# A Charged Helix Seen From Both Antibody Chains

Let's start with an arginine. It sits on a helix of our target, a heavy-metal-associated domain protein, and its near neighbours in the sequence are mostly acids. So a binder landing here met one positive charge in largely negative surroundings, with a glycine, a tyrosine and a threonine in the loop just beyond.

The binder was an antibody Fv, one heavy and one light chain. Structures and binding changes alike came from a structure prediction model; nothing was measured in the lab.

Target: MTEKTTLVINDMTCNHCVGTVRKAIEDALPGAQVDVDLATHRVSFTGDRSKAEDAIREAGYTPEAA

Starting design, heavy then light chain: VH: QVQLQESGPGLVKPSETLSLTCTVSGGSNPWSRQAWGWIRQPPGKGLEWIGSIDYNRITNYNPSLKSRVTISVDTSKNQFSLKMNSMTAADTAVYYCARAHPKRDPLTGRIIFSEISYWGQGTLVTVSS VL: QSALTQPPSVSGAPGQRVAISCTGSSAIFGAGRSIHWYQQLPRTAPKLLIYGSTSRRSGVPDRFSGSQSGTSASLVITGLQPEDEADYFCQSFDSSLNAYVFGTGTKVTVL

Co-folded model of the target and the binder:
């Protein structure tokens, strides 16, 4: 079972934000399993946490540890 | 990758106005959810923040420079600019344009800038009579 | 003075550990602000190493680490390499000045 990392992104507040965050992670981590839950402001993904955090910040969002 | 390049005069006379432009290339949607700023470094000395502009076009200036600094954005040219009036020899420095991560300050609700993720190469501006 | 204060210099032989402190007022540390760290090689622009006090930017070697406690933050370099010879600056936001502030800078010399 591939381990998933969960981050909280409190400034991800709309469906457009979800799309932007998902794309940022997918582009940085090709082949990653990415799940985004807008209601809880959470993203879960497989792969390198540091690359995902950098990509989320590059898109203008602030990820935090869950 | 986002790239930043400063352009402007390398020599300015005392009392005149410095005008610098930073051209932003690479990356997607540079004018959405990003913050942009200017930092300077006198030769052999430390770094000094000059000011910034956020994606809501709210400016924030170093209080010691605020009376003579203006930062603006021209999205049609992919540029942001620094204007600094009344230059003196003390303003001789390398000037960097930069992109900063915008973060909402939980204390004030304002967008404050966190880390500076990209820097231009820097341009030396000499103020000489 | 509202600056973040760093030692002017530290040195170490290749393979050794060096630490750079960054200390400041309660206007920074008491407000819960994060500390960011930059490397500036000679005659080049600074480059982000550590953000949020502890997070390495992607591509930064894991021999660089950051921490924050009380009124102090620290950048540690283990396994010091010749290419680590540079100036290092911390940076944060000073709420009493409503201004972004940089540390005084530390020159790391590799012996």
């Amino acid at each position: 079972m591939t381990e998933k990392t969960t981050l909280v992104i409190n400034d991800m507040t709309c469906n457009h934000c979800v799309g932007t965050v998902r794309k940022a992670i997918e582009d940085a981590l090709p082949g990653a399993q990415v799940d985004v839950d807008l209601a809880t402001h959470r993203v879960s993904f497989t792969g390198d946490r540091s690359k995902a955090e950098d990509a989320i910040r590059e898109a203008g969002y602030t990820p935090e540890a869950a | 990758q986002v790239q930043l390049q400063e352009s402007g005069p390398g020599l300015v006379k005392p009392s005149e106005t410095l005008s610098l432009t930073c051209t932003v290339s690479g990356g997607s949607n540079p004018w959405s959810r990003q913050a942009w700023g200017w930092i300077r470094q006198p030769p052999g000395k430390g770094l000094e923040w000059i000011g910034s502009i956020d994606y809501n076009r709210i400016t924030n200036y170093n209080p010691s420079l605020k009376s003579r600094v203006t930062i603006s954005v021209d999205t049609s040219k992919n540029q942001f600019s620094l204007k600094m009036n009344s230059m003196t020899a003390a303003d001789t420095a390398v000037y960097y344009c930069a992109r900063a991560h915008p973060k909402r300050d939980p204390l004030t609700g304002r967008i404050i800038f966190s880390e500076i993720s990209y820097w231009g190469q820097g341009t030396l501006v000499t103020v000489s009579s | 003075q509202s600056a973040l204060t760093q030692p002017p210099s530290v040195s170490g032989a290749p393979g050794q550990r060096v630490a750079i402190s960054c200390t400041g007022s309660s206007a920074i540390f008491g407000a819960g602000r994060s500390i960011h760290w930059y490397q500036q090689l000679p005659r080049t622009a600074p480059k982000l190493l550590i953000y949020g006090s502890t997070s390495r930017r992607s591509g930064v070697p894991d021999r660089f680490s950051g921490s924050q406690s009380g009124t102090s933050a620290s950048l540690v370099i283990t396994g010091l390499q010749p290419e680590d010879e540079a100036d290092y600056f911390c940076q944060s936001f000073d709420s009493s000045l409503n201004a972004y502030v940089f540390g005084t800078g530390t020159k790391v010399t590799v012996l």

Numbers run straight along each chain, not in an antibody scheme. The arginine is the target's R57, with E53, D54 and E58 close by and G60, Y61 and T62 following. In the starting model, heavy R33 paired with the target's D11, heavy R99 with E58, and heavy E115 with R57. Heavy H101 and Y118 added packing and hydrogen bonds, while the light chain worked along S50 and D54. Each round changed the best design so far, which I'll call the parent.

## The first heavy loop and the light chain's second loop

We began with heavy Q34->K/light S55->G. Under this pair, the affinity of the binder was predicted to move upward, so both substitutions were carried forward. Heavy 34 is in CDR-H1, and lysine kept glutamine's hydrogen bond to the backbone of E58. Light 55, in CDR-L2, had only grazed E53, and glycine let that go. Lysine's positive charge probably suited the acidic surroundings, though the pair was never split.

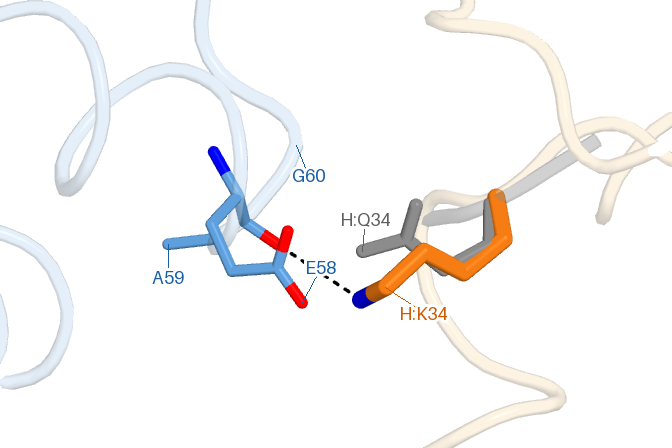
Heavy Q34->K, old side chain gray and new one orange, with the target's E58, A59 and G60 in blue. Dashes in these pictures mark polar contacts in a single prediction; the text goes by what most predictions agree on, which may be fewer bonds.

The next round took heavy W36->L/heavy R104->F/heavy S117->I. The variant was compared with the parent, and its predicted binding was judged worse. The parent stayed. Position 36 is in CDR-H1, the other two in CDR-H3, and none of the three held the target before or after. Elsewhere, heavy P102 came to rest on G60, while light Y51 lost its hydrogen bond to D54. That loss may have contributed, but the contacts don't settle the matter.

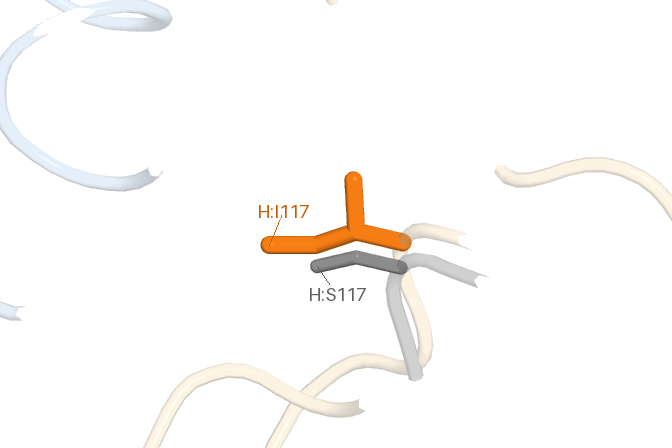
Heavy S117->I, with no target residue close enough to be drawn.

## The third heavy loop over E58 and R57

Next came heavy R99->H/heavy T108->L/heavy S117->I, all in CDR-H3. For this binder, the combination was predicted to hinder binding, and the parent stayed. Arginine 99 had formed a salt bridge with the target's E58; histidine made no steady contact. Isoleucine 117 now leaned on E58, and light S58 gained packing on S50 and K51, but light Y51 again lost its bond to D54. The likeliest cost was the missing charge pair, since an oily side chain can't replace it.

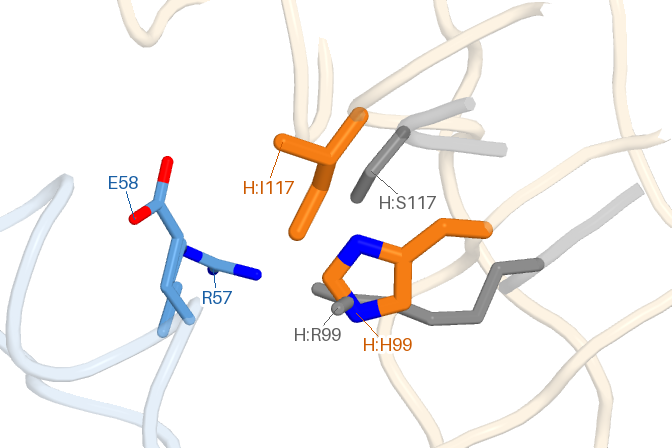
Heavy S117->I and heavy R99->H beside the target's R57 and E58.

Then heavy R99->Y/heavy S114->E/light Y51->Q. This mutation was predicted to compromise affinity for the target severely, and it was dropped. The model could no longer place the binder with confidence, so there were no new contacts to read. In the parent, heavy R99 paired with E58, heavy S114 only brushed R57, and light Y51, a framework residue, packed on R57 and bonded to D54. Tyrosine couldn't supply arginine's charge and glutamine couldn't supply an aromatic ring, so either loss may have hurt.

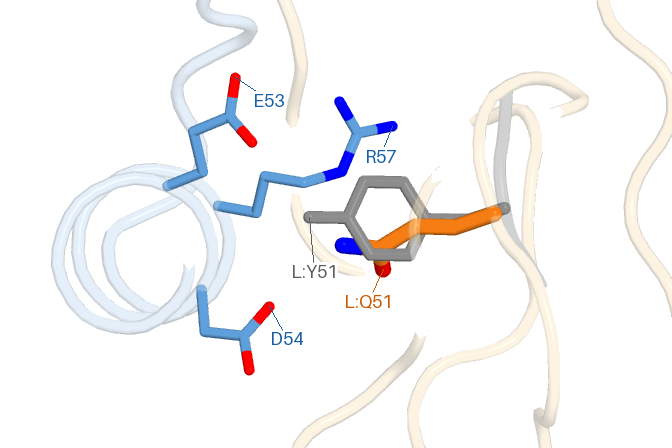
Light Y51->Q laid onto the earlier design's pose, with the target's E53, D54 and R57.

Staying in CDR-H3, we had heavy H101->R/heavy Y118->E. Computed for this pair: far weaker binding to the target. The parent stayed, and again no trustworthy placement emerged. Histidine 101 had covered R57, G60 and Y61, with hydrogen bonds to the backbone of R57 and to T62. Tyrosine 118 had packed on E58 and bonded to it. The replacements probably set like charges near each other, arginine by the target's R57 and glutamate by its E58.

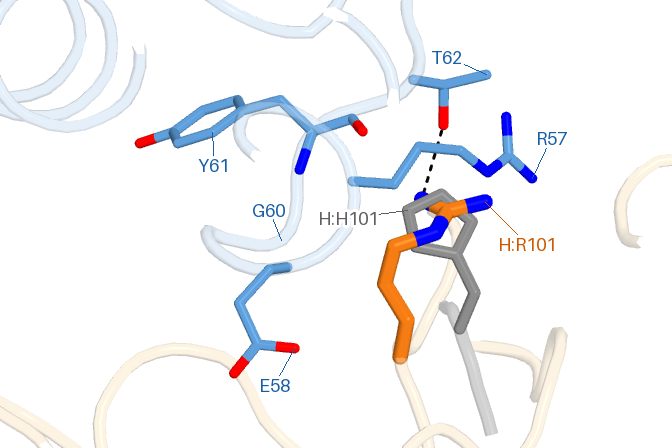
Heavy H101->R with the target's R57, E58, G60, Y61 and T62.

## Arginine and tyrosine contacts across the heavy chain

The next substitution was heavy R33->A/heavy R99->I/heavy Y118->M. Under it, the affinity of the binder was predicted to move sharply downward, and the parent stayed. Heavy R33, in CDR-H1, had been doing several jobs: a salt bridge with D11, a hydrogen bond to the backbone of G60, and packing on G60 and Y61. The variant removed two positive charges that had faced acids, which probably explains much of the damage. The model gave no dependable pose, and the three changes can't be separated.

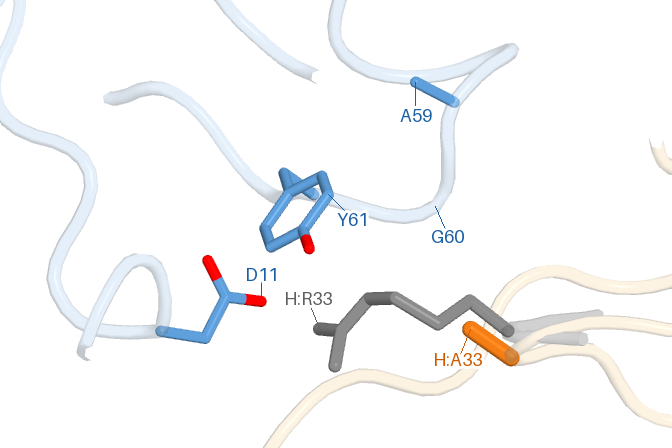
Heavy R33->A laid onto the earlier design's pose, with the target's D11, A59, G60 and Y61.

Back in CDR-H1, the round was heavy K34->R/heavy W36->F. Scored against the parent, its predicted binding was judged far worse, so lysine and tryptophan stayed. Here is a puzzle. Arginine 34 kept the bond to the backbone of E58 and added a salt bridge with that same residue, and heavy H101 gained a bond to the backbone of Y61. Against that, light Y51 lost its bond to D54. Position 36 touched nothing in either version. The contacts don't explain so large a drop.

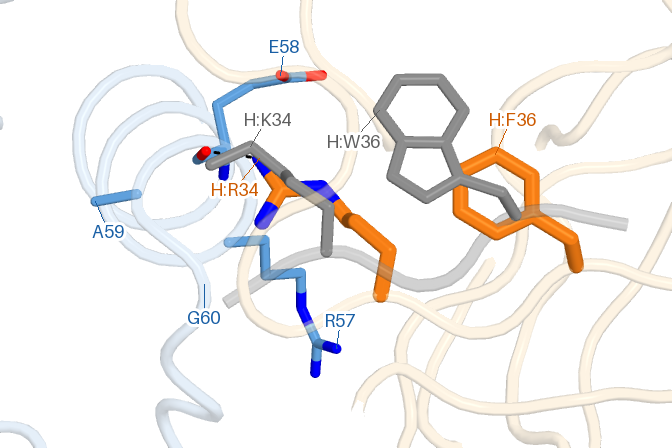
Heavy K34->R and heavy W36->F with the target's R57, E58, A59 and G60.

## The light chain along S50 and D54

Now heavy A100->I/light R56->K/light Y100->L. For this binder, the trio was predicted to help binding, and all three became part of the parent. Heavy 100 is in CDR-H3 and light 100 in CDR-L3; neither touched the target before or after. In CDR-L2, light K56 bonded to S50 through its own backbone, where arginine had made only light contact. Light Y51 also gained packing on E53 and a bond to the backbone of D54, and light S58 packed on S50. The light chain seemed better seated, but no single change can claim that.

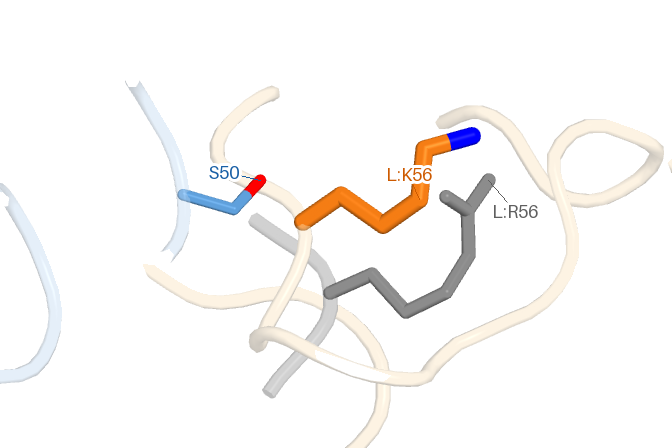
Light R56->K beside the target's S50.

Returning to CDR-H3, we had heavy F113->L/heavy S117->I. This mutation was predicted to compromise affinity for the target badly, and the parent stayed. Neither original residue touched the target, and isoleucine 117 only skimmed R57. Heavy R99 picked up extra contacts around R57 and E58, while heavy K34, heavy K103 and light Y51 each lost one. That mixed ledger doesn't account for the size of the fall.

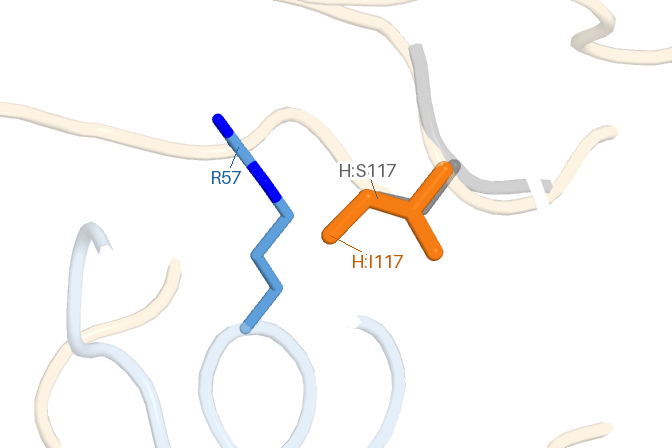
Heavy S117->I near the target's R57.

The next round joined both chains: heavy H101->Y/light G55->L/light S58->E. Computed for this trio: far weaker binding to the target. It was discarded, with no reliable pose. Histidine 101 had packed on R57 and G60 and bonded to T62. Light S58 had packed on S50 and K51, with a backbone bond to D54. A glutamate at light 58 probably met repulsion from D54, though the other two changes may have done harm as well.

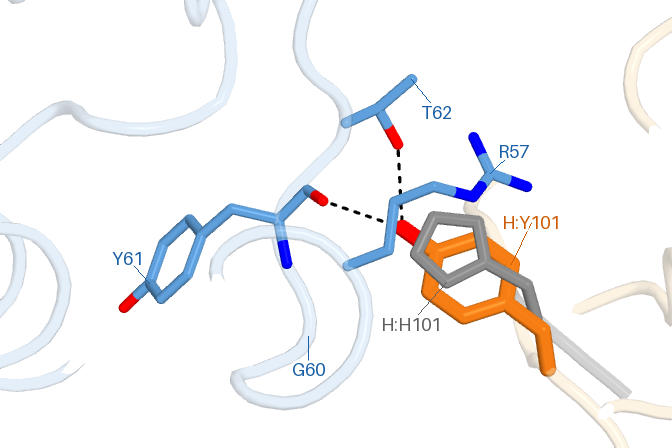
Heavy H101->Y with the target's R57, G60, Y61 and T62.

## From D11 to the loop at T62

Then came heavy R33->T/heavy K103->W/heavy Y118->H. Under these substitutions, the affinity of the binder was predicted to move far downward, and the parent stayed. Threonine is short and uncharged, so it couldn't replace arginine's salt bridge with D11. Heavy K103 had packed on T62 and heavy Y118 had bonded to E58. The model didn't settle on a pose, so the blame stays shared.

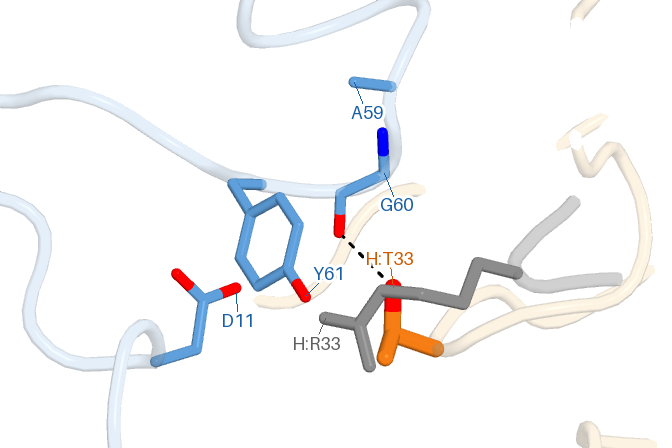
Heavy R33->T with the target's D11, A59, G60 and Y61.

A related set followed: heavy R33->Y/heavy H101->S/heavy K103->Y. Against the parent, its predicted binding was judged far worse, and none of it was kept. Tyrosine 33 offered size but no positive charge for D11, and serine 101 was much smaller than the histidine that had covered R57 and G60. Either could have contributed; once more the pose was too uncertain to say which.

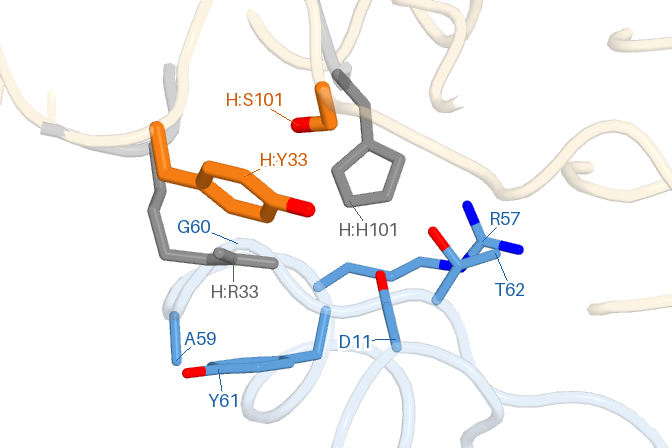
Heavy R33->Y and heavy H101->S laid onto the earlier design's pose, with the target's D11, R57, A59, G60, Y61 and T62.

## Light-chain framework and CDR-L2, facing heavy R33

Next, light Y51->F/light K56->R/light S58->G. For this binder, the trio was predicted to help binding, and it was carried forward. Phenylalanine 51 gave up tyrosine's hydrogen bonds to D54 but kept its packing on E53, D54 and R57. Arginine 56 and glycine 58 kept their backbone bonds to S50 and D54. Two salt bridges appeared, heavy K103 with E64 and light R57 with D54, while heavy K34 lost its bond to E58. The new charge pairs plausibly outweighed the lost bonds.

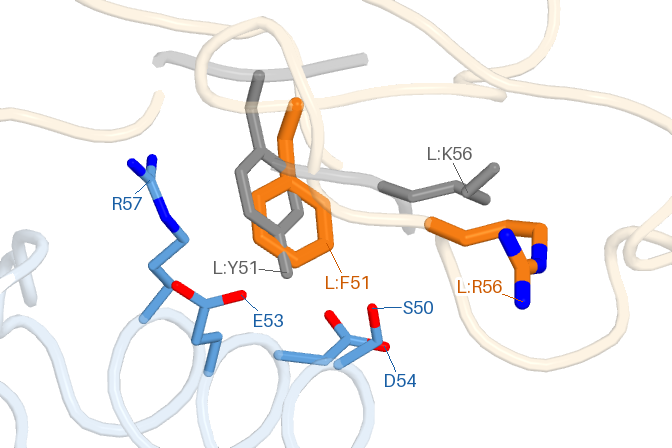
Light Y51->F and light K56->R with the target's S50, E53, D54 and R57.

Then heavy R33->S/light G58->N. This pair was predicted to compromise affinity for the target, and the parent stayed. Light N58 kept the backbone bond to D54. Serine 33, however, had only a faint touch on A59 and G60, with no salt bridge to D11. That lost charge pair is the likelier cause, although asparagine wasn't tested alone.

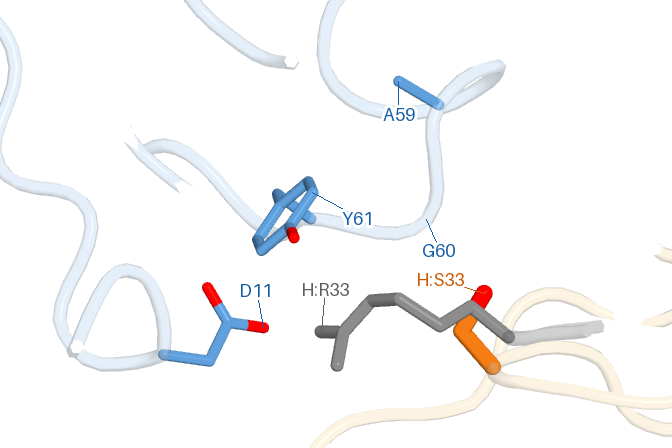
Heavy R33->S with the target's D11, A59, G60 and Y61.

And heavy R33->F/heavy R99->K/heavy Y118->N. Computed for this trio: far weaker binding to the target, so the parent stayed. Phenylalanine kept bulk at 33 but lost the charge facing D11. Lysine kept a positive charge at 99, and asparagine was smaller than tyrosine and had no ring. With no confident placement, we can't say which change mattered most.

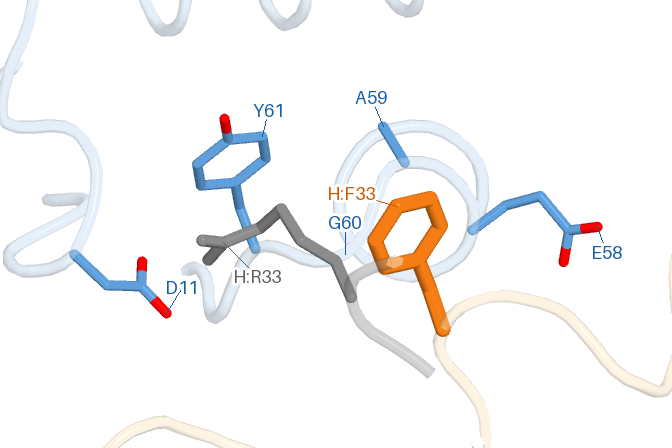
Heavy R33->F with the target's D11, E58, A59, G60 and Y61.

## The complex as it ended

That was the last round. The best design was the one set by light Y51->F/light K56->R/light S58->G, and it was predicted to bind far better than the start. It also carried heavy Q34->K, heavy A100->I, light S55->G and light Y100->L. Light 56 had returned to its original arginine.

Final design, heavy then light chain: VH: QVQLQESGPGLVKPSETLSLTCTVSGGSNPWSRKAWGWIRQPPGKGLEWIGSIDYNRITNYNPSLKSRVTISVDTSKNQFSLKMNSMTAADTAVYYCARIHPKRDPLTGRIIFSEISYWGQGTLVTVSS VL: QSALTQPPSVSGAPGQRVAISCTGSSAIFGAGRSIHWYQQLPRTAPKLLIFGSTGRRGGVPDRFSGSQSGTSASLVITGLQPEDEADYFCQSFDSSLNALVFGTGTKVTVL

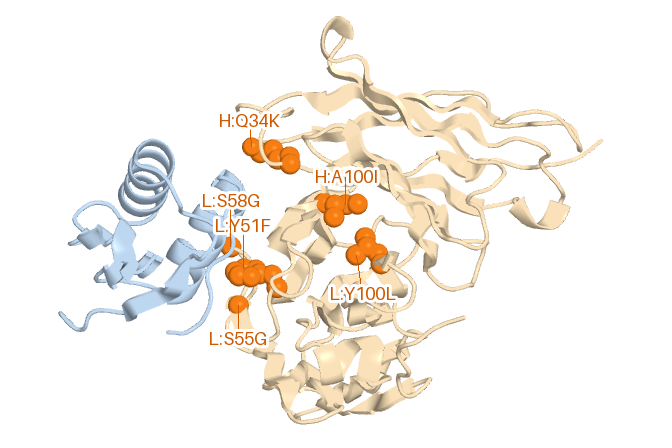
The whole final complex, target pale blue and binder pale orange, with side chains that differ from the start as orange spheres.

## What this target wants from a binder

The predictions favored positive charge facing the acids. Heavy R33, opposite D11, was the clearest case: alanine, threonine, tyrosine, serine and phenylalanine all came with predicted losses, though always alongside other changes. Heavy R99, opposite E58, also had no successful replacement. Even lysine failed there, but in a trio that also removed R33. Heavy K103 could reach E64, while heavy E115 answered R57 and was never varied.

Next, keep heavy H101 over R57 and the G60 loop, and heavy Y118 on E58. Every replacement tried at either position fell far short, again in combinations. Light 51 appeared to want an aromatic ring more than a hydroxyl: phenylalanine was accepted, while glutamine sat in a failed trio.

At light 56, arginine and lysine both served, which fits a contact made through the backbone. Light 58 favored something small; glycine was accepted, and glutamate there put another acid near D54.

Finally, be wary of acids facing E58 or D54, and of changing heavy W36 or S117 merely because they don't hold the target. Every variant that altered them was predicted to bind worse, for reasons the contacts don't show.